The target is a KTSC domain-containing protein from Enterobacterales: MPMYANKSGKSGVQSYENTSDAITIHFKDGWKYVYDATNPGIATVLEMKKLAQAGIGLNSYISRVVKKNFSRRYR

The starting binder is a 117-residue nanobody: QLQLVESGGGLVQAGGSMRLSCAASGSSISDIIGWHRQAPGKQRELVAAIYDDFTSYDDSVKGRFTISRDNTKNTVYLQMNSLKVEDTAVYYCARGSPRYPGRPDYWGQGTQVTVSS

A model of the two together, with the target as the first chain:
Amino acid sequence: MPMYANKSGKSGVQSYENTSDAITIHFKDGWKYVYDATNPGIATVLEMKKLAQAGIGLNSYISRVVKKNFSRRYR
Amino acid sequence: QLQLVESGGGLVQAGGSMRLSCAASGSSISDIIGWHRQAPGKQRELVAAIYDDFTSYDDSVKGRFTISRDNTKNTVYLQMNSLKVEDTAVYYCARGSPRYPGRPDYWGQGTQVTVSS
């Protein structure tokens, strides 16, 4: 499971897990959020995978664009 | 300056196969590229998208369509197998915008795919 590089040093994202049509984001507070083809949709999931791979901008993108459009969350 | 030109469409019988090409010129394709389709009287829908080695598919085409790209040719492909009459549409290649990847900032002109029974 890849660790998020956190190039800004200020992101609350700890790590992420890519699957075929989804990405699961593990936040430092222990919450996990699943983003998939249903919510928020395949194009947005691919952008999140791009930002996760880059190590910068992911949490900002979630806060500003994706917001609450996840399929599920868990601890 | 980026131009996207689709090709490969045409008439095919149900059960057949077809490969669409999206050739980019004016700049390299390095962002999310998607294939959208619009059937008569319907909204344009994203059916497949690719970024780097990541691919994703709408459920309606999963297992039948494969998106791929060849960076040496600056081209994205959509291999369509087991075609159904329901797949009849104009197919568009589009570049997703960074903020709203489901709302592309550039579209190709489209190529007609007609699947006959």

The site centres on a helical stretch of the target, where nonpolar Ile42, Ala43 and Leu46 lie beside charged Glu47, Lys49 and Lys50. All three binder CDR loops reach it. From the binder's framework, Leu46 rests against target Ile42 and Ala43, and Lys62 forms a salt bridge with target loop residue Asp21. Numbering is sequential along each chain and follows no antibody scheme. All structures and outcomes are computed predictions, untested by experiment.

## Step 1: position 56

The binder mutation p.Ser56Asn replaces a CDR2 serine lying against target Ile42. Predicted affinity falls relative to the starting design. The variant cannot be placed reliably, but a larger polar group may suit this nonpolar neighbour poorly.

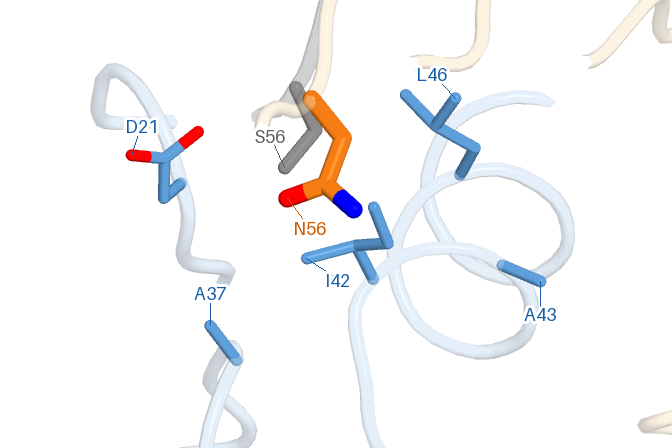
The mutation p.Ser56Asn is overlaid on the earlier pose, with the old side chain gray, the new one orange and target residues, including Ile42 and Leu46, blue. The close-ups each come from a single predicted structure, whose polar contacts are dashed; the discussion ignores those that don't recur across predictions.

## Step 2: positions 31 and 54

In CDR1, p.Asp31Tyr replaces the salt-bridge partner of target Lys50, while p.Phe54Ile removes a CDR2 ring contacting target Lys49. The predicted effect is negative. No dependable pose emerges; losing either the charge or the ring could be responsible.

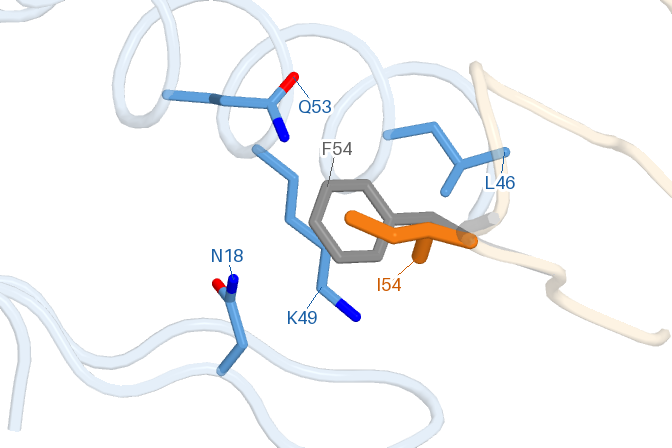
An overlay on the earlier pose shows p.Phe54Ile with target Leu46, Lys49 and Gln53.

## Step 3: positions 51 and 101

Here p.Tyr51Lys alters a CDR2 contact with target Lys50, and p.Pro101Ile a CDR3 contact with target Ala43 and Glu47. The pair is expected to reduce affinity. Its geometry is uncertain, although repulsion between the two lysines is plausible.

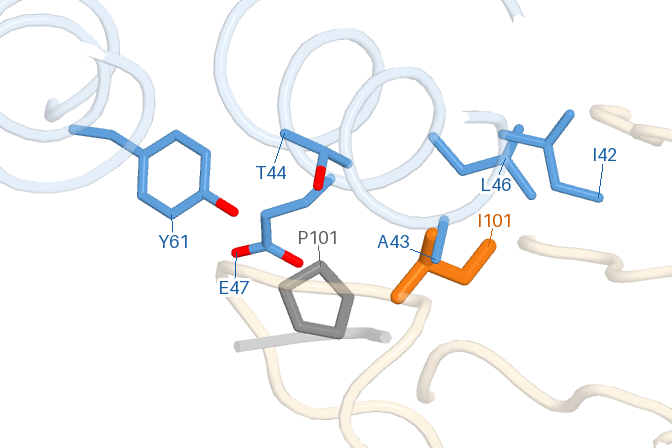
Target Ala43, Thr44 and Glu47 appear with p.Pro101Ile, overlaid on the earlier pose.

## Step 4: positions 54 and 56

The mutations p.Phe54Gln and p.Ser56Ile change residues that meet target Lys49 and Ile42, respectively. Together they are predicted to diminish binding. Without a trustworthy pose, loss of the aromatic surface is only a candidate explanation.

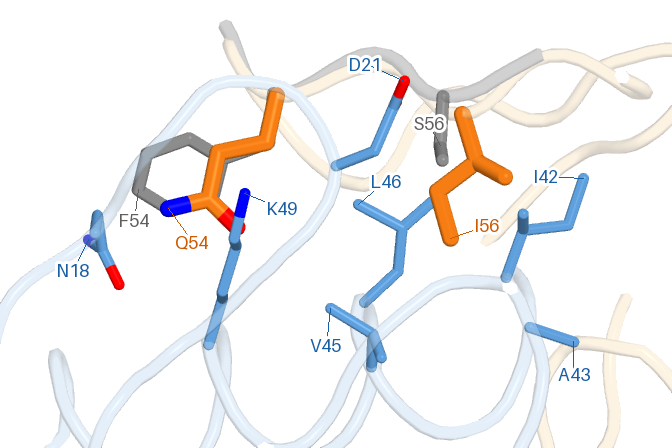
Both p.Phe54Gln and p.Ser56Ile are laid onto the earlier pose, with target Ile42, Leu46 and Lys49.

## Step 5: positions 31 and 54

With p.Asp31Thr and p.Phe54Pro, the binder gives up the acid paired with target Lys50 and the ring against target Lys49. Predicted affinity falls. The new contacts are unresolved, and proline may additionally distort CDR2.

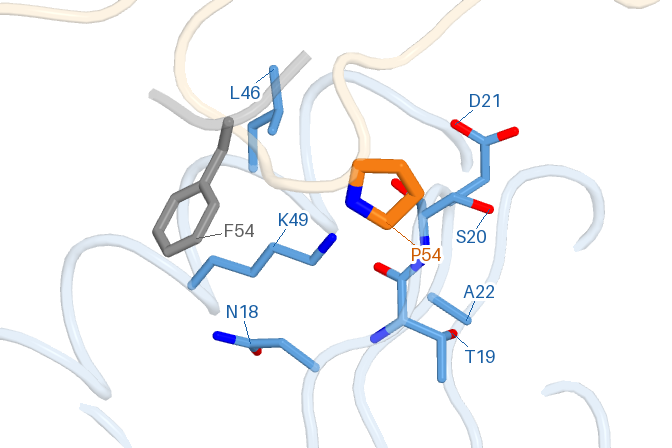
On the earlier pose, p.Phe54Pro appears with target Asn18, Leu46 and Lys49.

## Step 6: positions 99 and 102

In CDR3, p.Arg99His changes a residue grazing target Tyr61, Arg64 and Val65, and p.Gly102Arg one grazing target Ala43. The combination has a negative predicted effect. Placement is unreliable, and such faint original contacts do not explain the result.

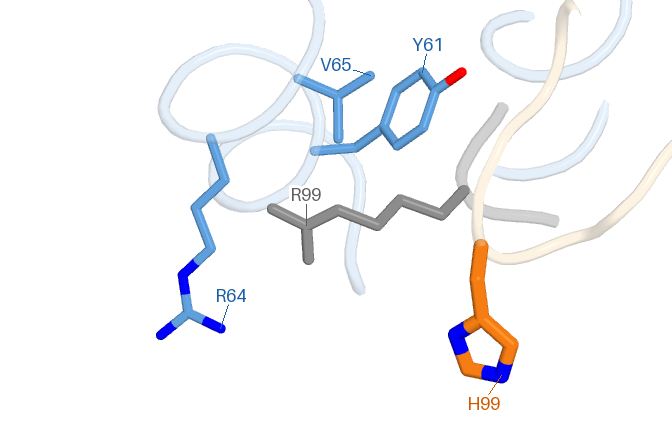
Target Tyr61, Arg64 and Val65 accompany p.Arg99His, superimposed on the earlier pose.

## Step 7: positions 52 and 98

The mutations p.Asp52Leu and p.Pro98Ile replace residues in marginal contact with target Gln53 and Glu47, respectively. They are expected to reduce affinity, so the starting design remains the best so far. No clear binding mode results; the lost charge or the proline's rigidity may matter.

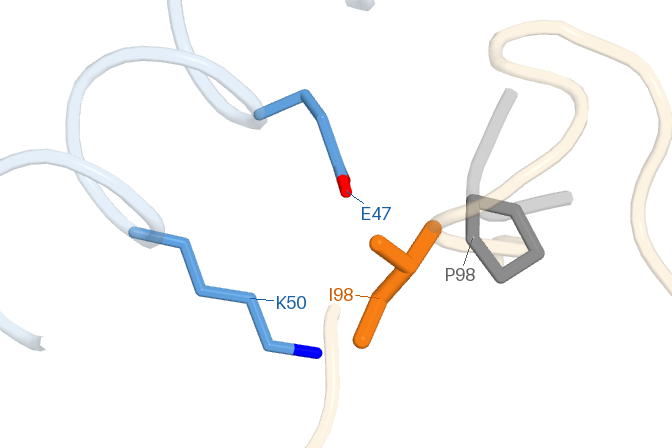
The mutation p.Pro98Ile is drawn with target Glu47 and Lys50.

## Step 8: positions 51 and 100

Two binder tyrosines change: p.Tyr51Leu, against target Lys50, and p.Tyr100Arg, just within reach of target Val65. Predicted affinity rises, and both mutations carry forward.

Binder Leu51 now meets target Leu46 as well as Lys50, while binder Arg100 makes no stable contact. The salt bridge to target Lys50 passes from binder Asp31 to Asp52, and binder Ile32 trades target Leu46 and Glu47 for Ala43. Leucine probably suits the nonpolar surface formed by target Leu46 and the lysine's hydrocarbon stem, although its contribution is not isolated.

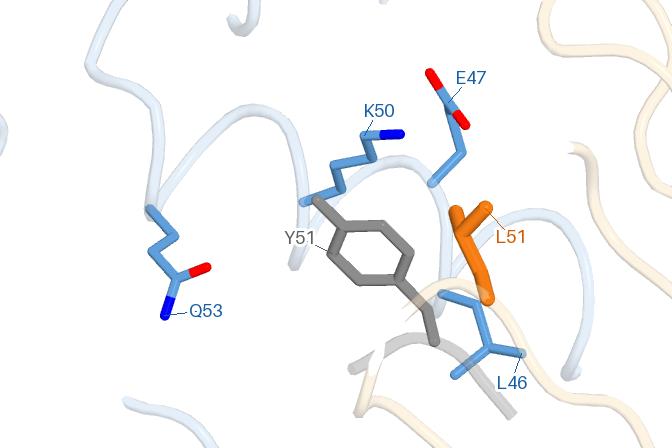
Target Leu46, Glu47, Lys50 and Gln53 are shown with p.Tyr51Leu.

## Step 9: positions 51 and 99

On this new background, p.Leu51Ile reshapes the contact with target Leu46 and Lys50, and p.Arg99Ser shortens a residue brushing target Val65. The predicted effect is negative. Both positions keep their partners, but binder Asp52 loses its salt bridge and binder Asp59 approaches the like-charged target Asp21. These changes may outweigh a regained contact between binder Ile32 and target Leu46.

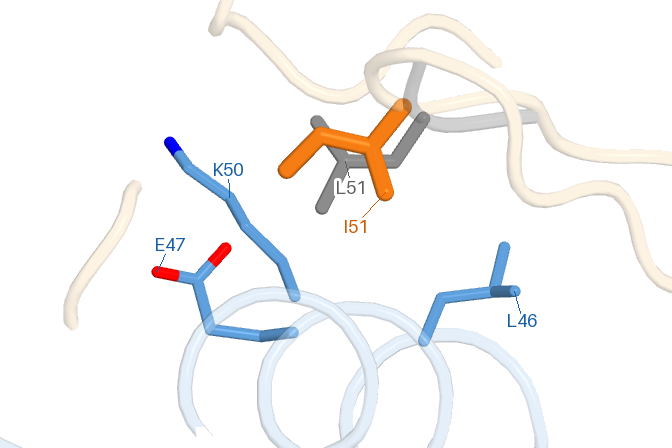
The mutation p.Leu51Ile appears with target Leu46, Glu47 and Lys50.

## Step 10: positions 51 and 98

This step combines p.Leu51Lys, against target Leu46 and Lys50, with p.Pro98Asn, where the proline has a backbone hydrogen bond to target Tyr61. Predicted affinity falls sharply. The complex cannot be modelled with confidence; positive charge beside target Lys50 and a looser CDR3 are both possible causes.

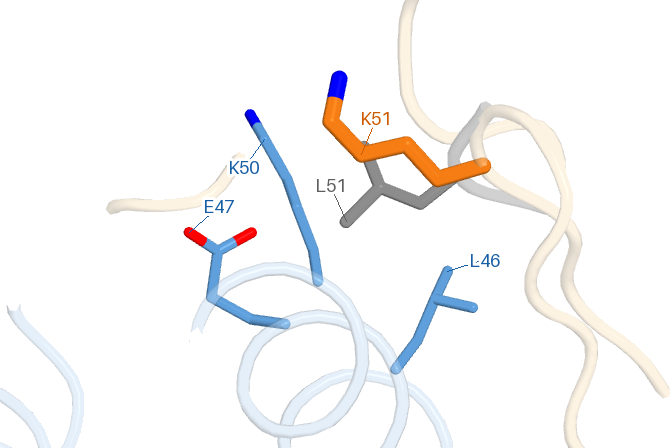
Target Leu46, Glu47 and Lys50 accompany p.Leu51Lys.

## Step 11: position 101

The single mutation p.Pro101Leu replaces a proline now resting on target Ala43 and Thr44. It is predicted to boost binding and is retained. Binder Leu101 makes a backbone hydrogen bond to target Thr44 and reaches target Val65, apparently outweighing the approach of binder Asp59 to target Asp21. Leucine offers nonpolar reach and a less constrained backbone; any similar benefit from isoleucine in step 3 could have been masked by p.Tyr51Lys.

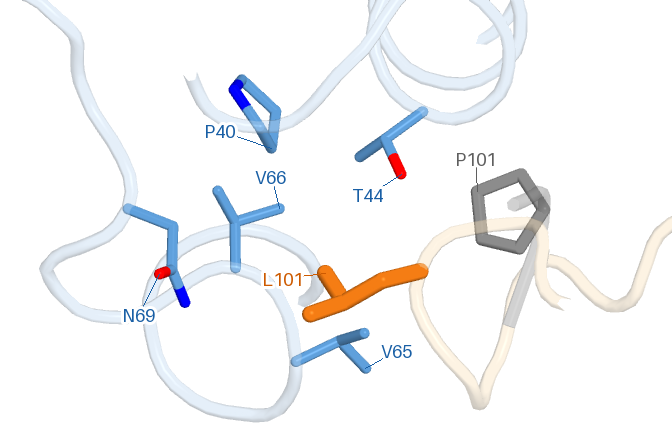
With the old binder laid onto the new pose, p.Pro101Leu appears with target Thr44, Val65 and Val66.

## Step 12: positions 49 and 57

In CDR2, p.Ala49Thr enlarges a residue skimming target Ile42 and Leu46, and p.Tyr57Trp one with a backbone hydrogen bond to target Asp21. The predicted effect is strongly negative. No reliable pose is found, though the added bulk may crowd the interface.

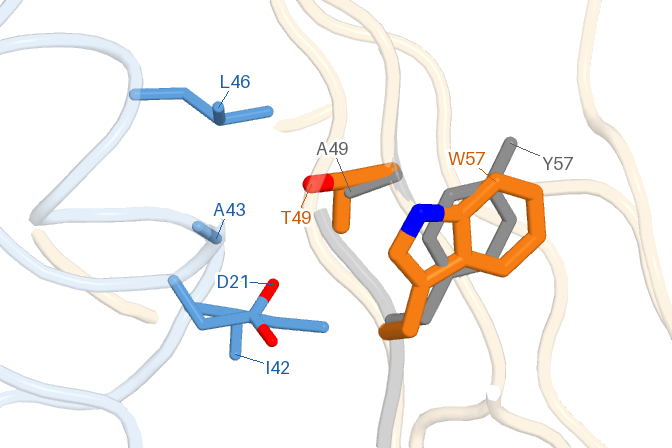
Both p.Ala49Thr and p.Tyr57Trp are overlaid on the earlier pose, with target Asp21, Ile42 and Leu46.

## Step 13: position 51

The mutation p.Leu51His replaces a leucine that now contacts target Leu46, Glu47 and Lys50. It is expected to reduce affinity greatly. Histidine keeps those neighbours and hydrogen-bonds to target Glu47, and further contacts form with target Ser20 and Asn69. However, binder Tyr57 and Leu101 lose their backbone hydrogen bonds, and binder Ser56 leaves target Leu46. The polar ring seems to gain a local bond at the expense of the wider fit.

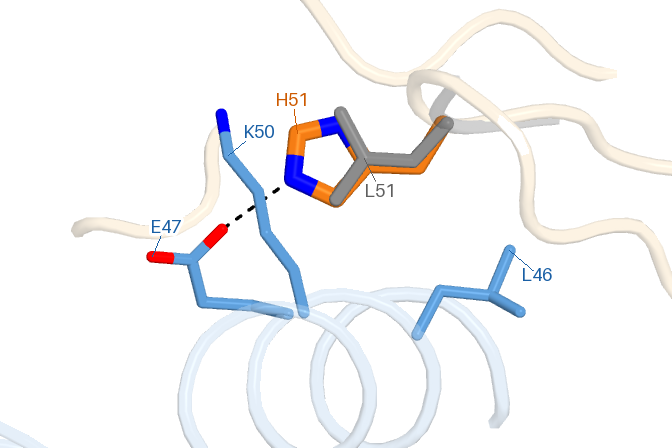
The mutation p.Leu51His is drawn with target Leu46, Glu47 and Lys50.

## Step 14: position 54

With p.Phe54Leu, an aliphatic side chain replaces the ring spanning target Lys49, Lys50 and Gln53. Predicted affinity falls steeply. Leucine retains both lysines but loses the glutamine, suggesting that a broad, flat ring covers these long side chains better.

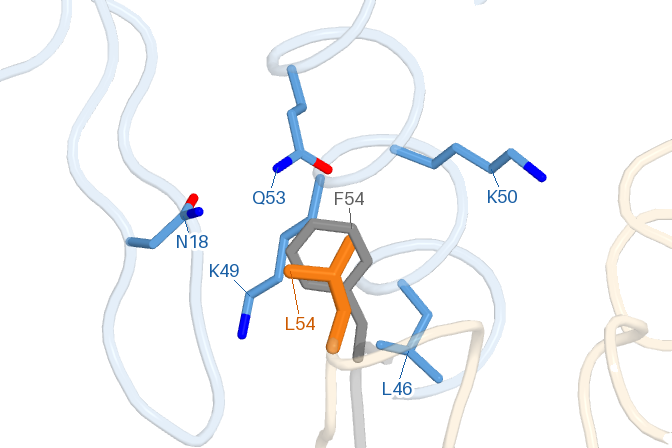
Target Lys49, Lys50 and Gln53 appear with p.Phe54Leu.

## Step 15: positions 96 and 99

In CDR3, p.Gly96Leu changes a residue with no stable target contact, and p.Arg99Leu one brushing target Val65. The pair is expected to enhance affinity and joins the best design so far. Binder Leu96 settles against target Ala43 and binder Pro98 against target Tyr61, while position 99 stays peripheral. Added nonpolar packing is a likely reason, though neither mutation is tested alone.

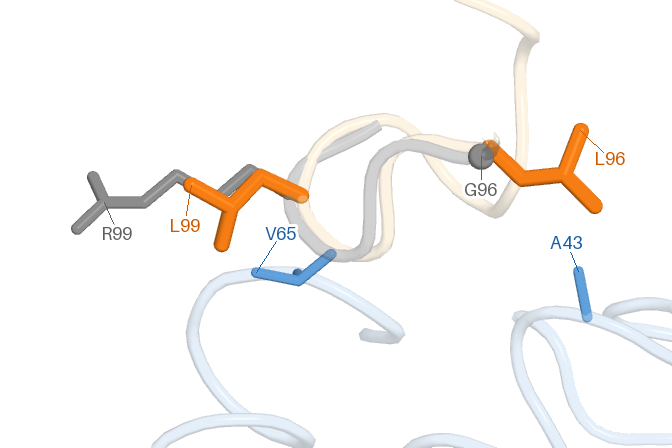
Both p.Gly96Leu and p.Arg99Leu are shown with target Ala43 and Val65.

## Step 16: positions 52 and 54

The mutation p.Asp52Gly removes the acid paired with target Lys50, and p.Phe54Ala the ring over target Lys49, Lys50 and Gln53. This is predicted to diminish binding. Glycine has no persistent contact and alanine only grazes target Leu46, so lost charge pairing and packing probably explain the decline.

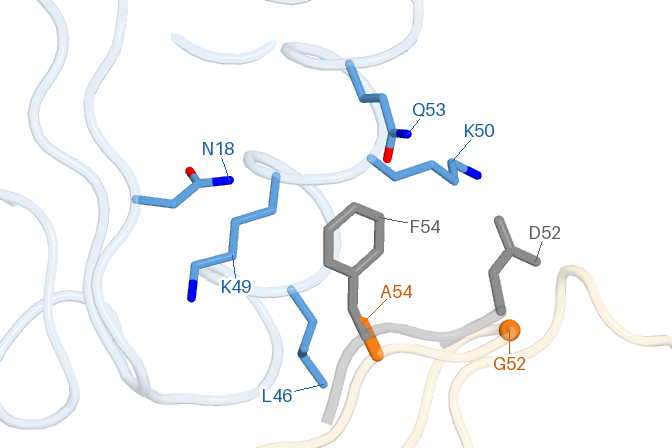
Target Lys49, Lys50 and Gln53 accompany p.Asp52Gly and p.Phe54Ala.

## Step 17: positions 49 and 99

Here p.Ala49Leu alters a light contact with target Ile42 and Leu46, and p.Leu99Ile one with target Val65. Predicted affinity falls. Binder Leu49 presses against target Ile42, Ala43 and Leu46, binder Phe54 gains target Leu46, and position 99 remains marginal. Yet binder Leu46 leaves target Ile42, and binder Tyr57 loses its bond to target Asp21. As step 12 also suggests, bulk at position 49 may displace neighbouring contacts.

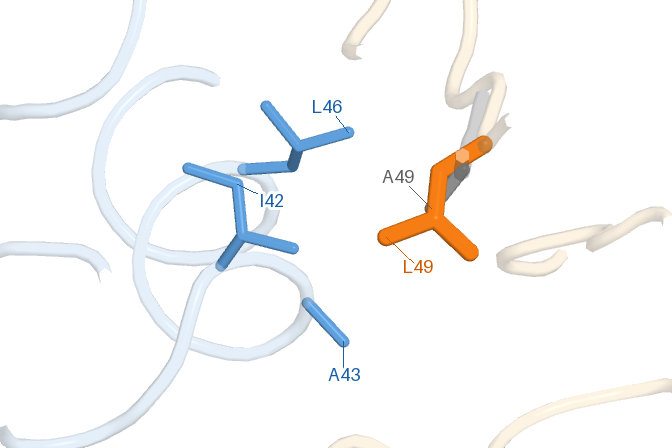
The mutation p.Ala49Leu appears with target Ile42, Ala43 and Leu46.

## Step 18: position 55

The mutation p.Thr55Val swaps a hydroxyl for a methyl on a CDR2 residue skimming target Ser20 and Leu46. Predicted affinity is essentially unchanged, and the mutation is not kept. Valine makes the same faint contacts, consistent with a peripheral role, although binder Pro98 loses its packing against target Tyr61.

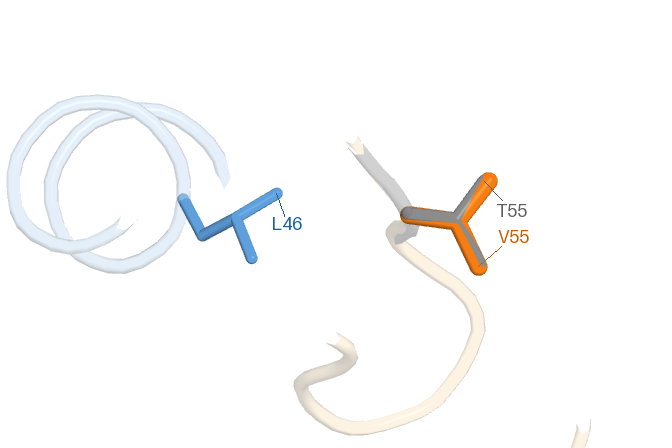
Target Leu46 is drawn with p.Thr55Val.

## The resulting design

The best design overall comes from step 15: QLQLVESGGGLVQAGGSMRLSCAASGSSISDIIGWHRQAPGKQRELVAAILDDFTSYDDSVKGRFTISRDNTKNTVYLQMNSLKVEDTAVYYCARLSPLRLGRPDYWGQGTQVTVSS

It carries p.Tyr51Leu, p.Gly96Leu, p.Arg99Leu, p.Tyr100Arg and p.Pro101Leu. Its predicted affinity is far above that of the starting design, and its interface is modelled with moderate confidence.

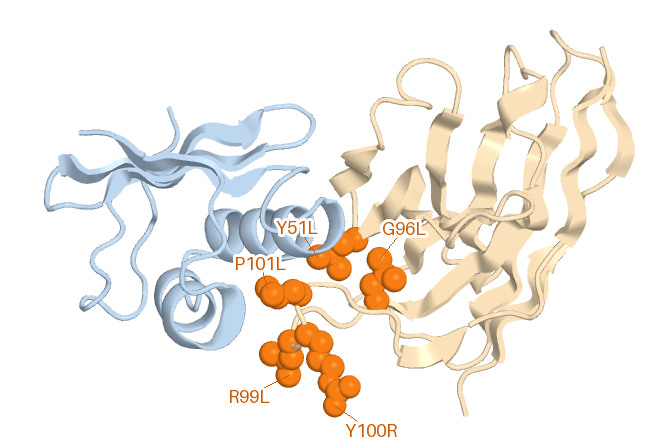
The final complex shows the target in pale blue, the binder in pale orange and the mutated side chains as orange spheres.

## What the predictions favor

In CDR2, the predictions favor leucine at 51 against target Leu46 and Lys50, an acid at 52 to pair with that lysine, and phenylalanine at 54 across target Lys49, Lys50 and Gln53. Small residues appear preferable at binder positions 49 and 56, near the contact between binder Leu46 and target Ile42. Binder Ser56, Tyr57 and Lys62 hold target Asp21 through hydrogen bonds and a salt bridge.

In CDR3, they favor nonpolar residues: Leu96 against target Ala43, Pro98 against target Glu47 and Tyr61, and Leu101 linking target Thr44 and Val65. Support is most direct for binder Leu51, Phe54 and Leu101, each examined by a single mutation.

The predictions argue against polar or positive residues at binder position 51, removal of the ring at 54, and added bulk at 49 or 56. They also disfavor new contacts that come at the cost of the backbone hydrogen bonds to target Asp21 and Thr44.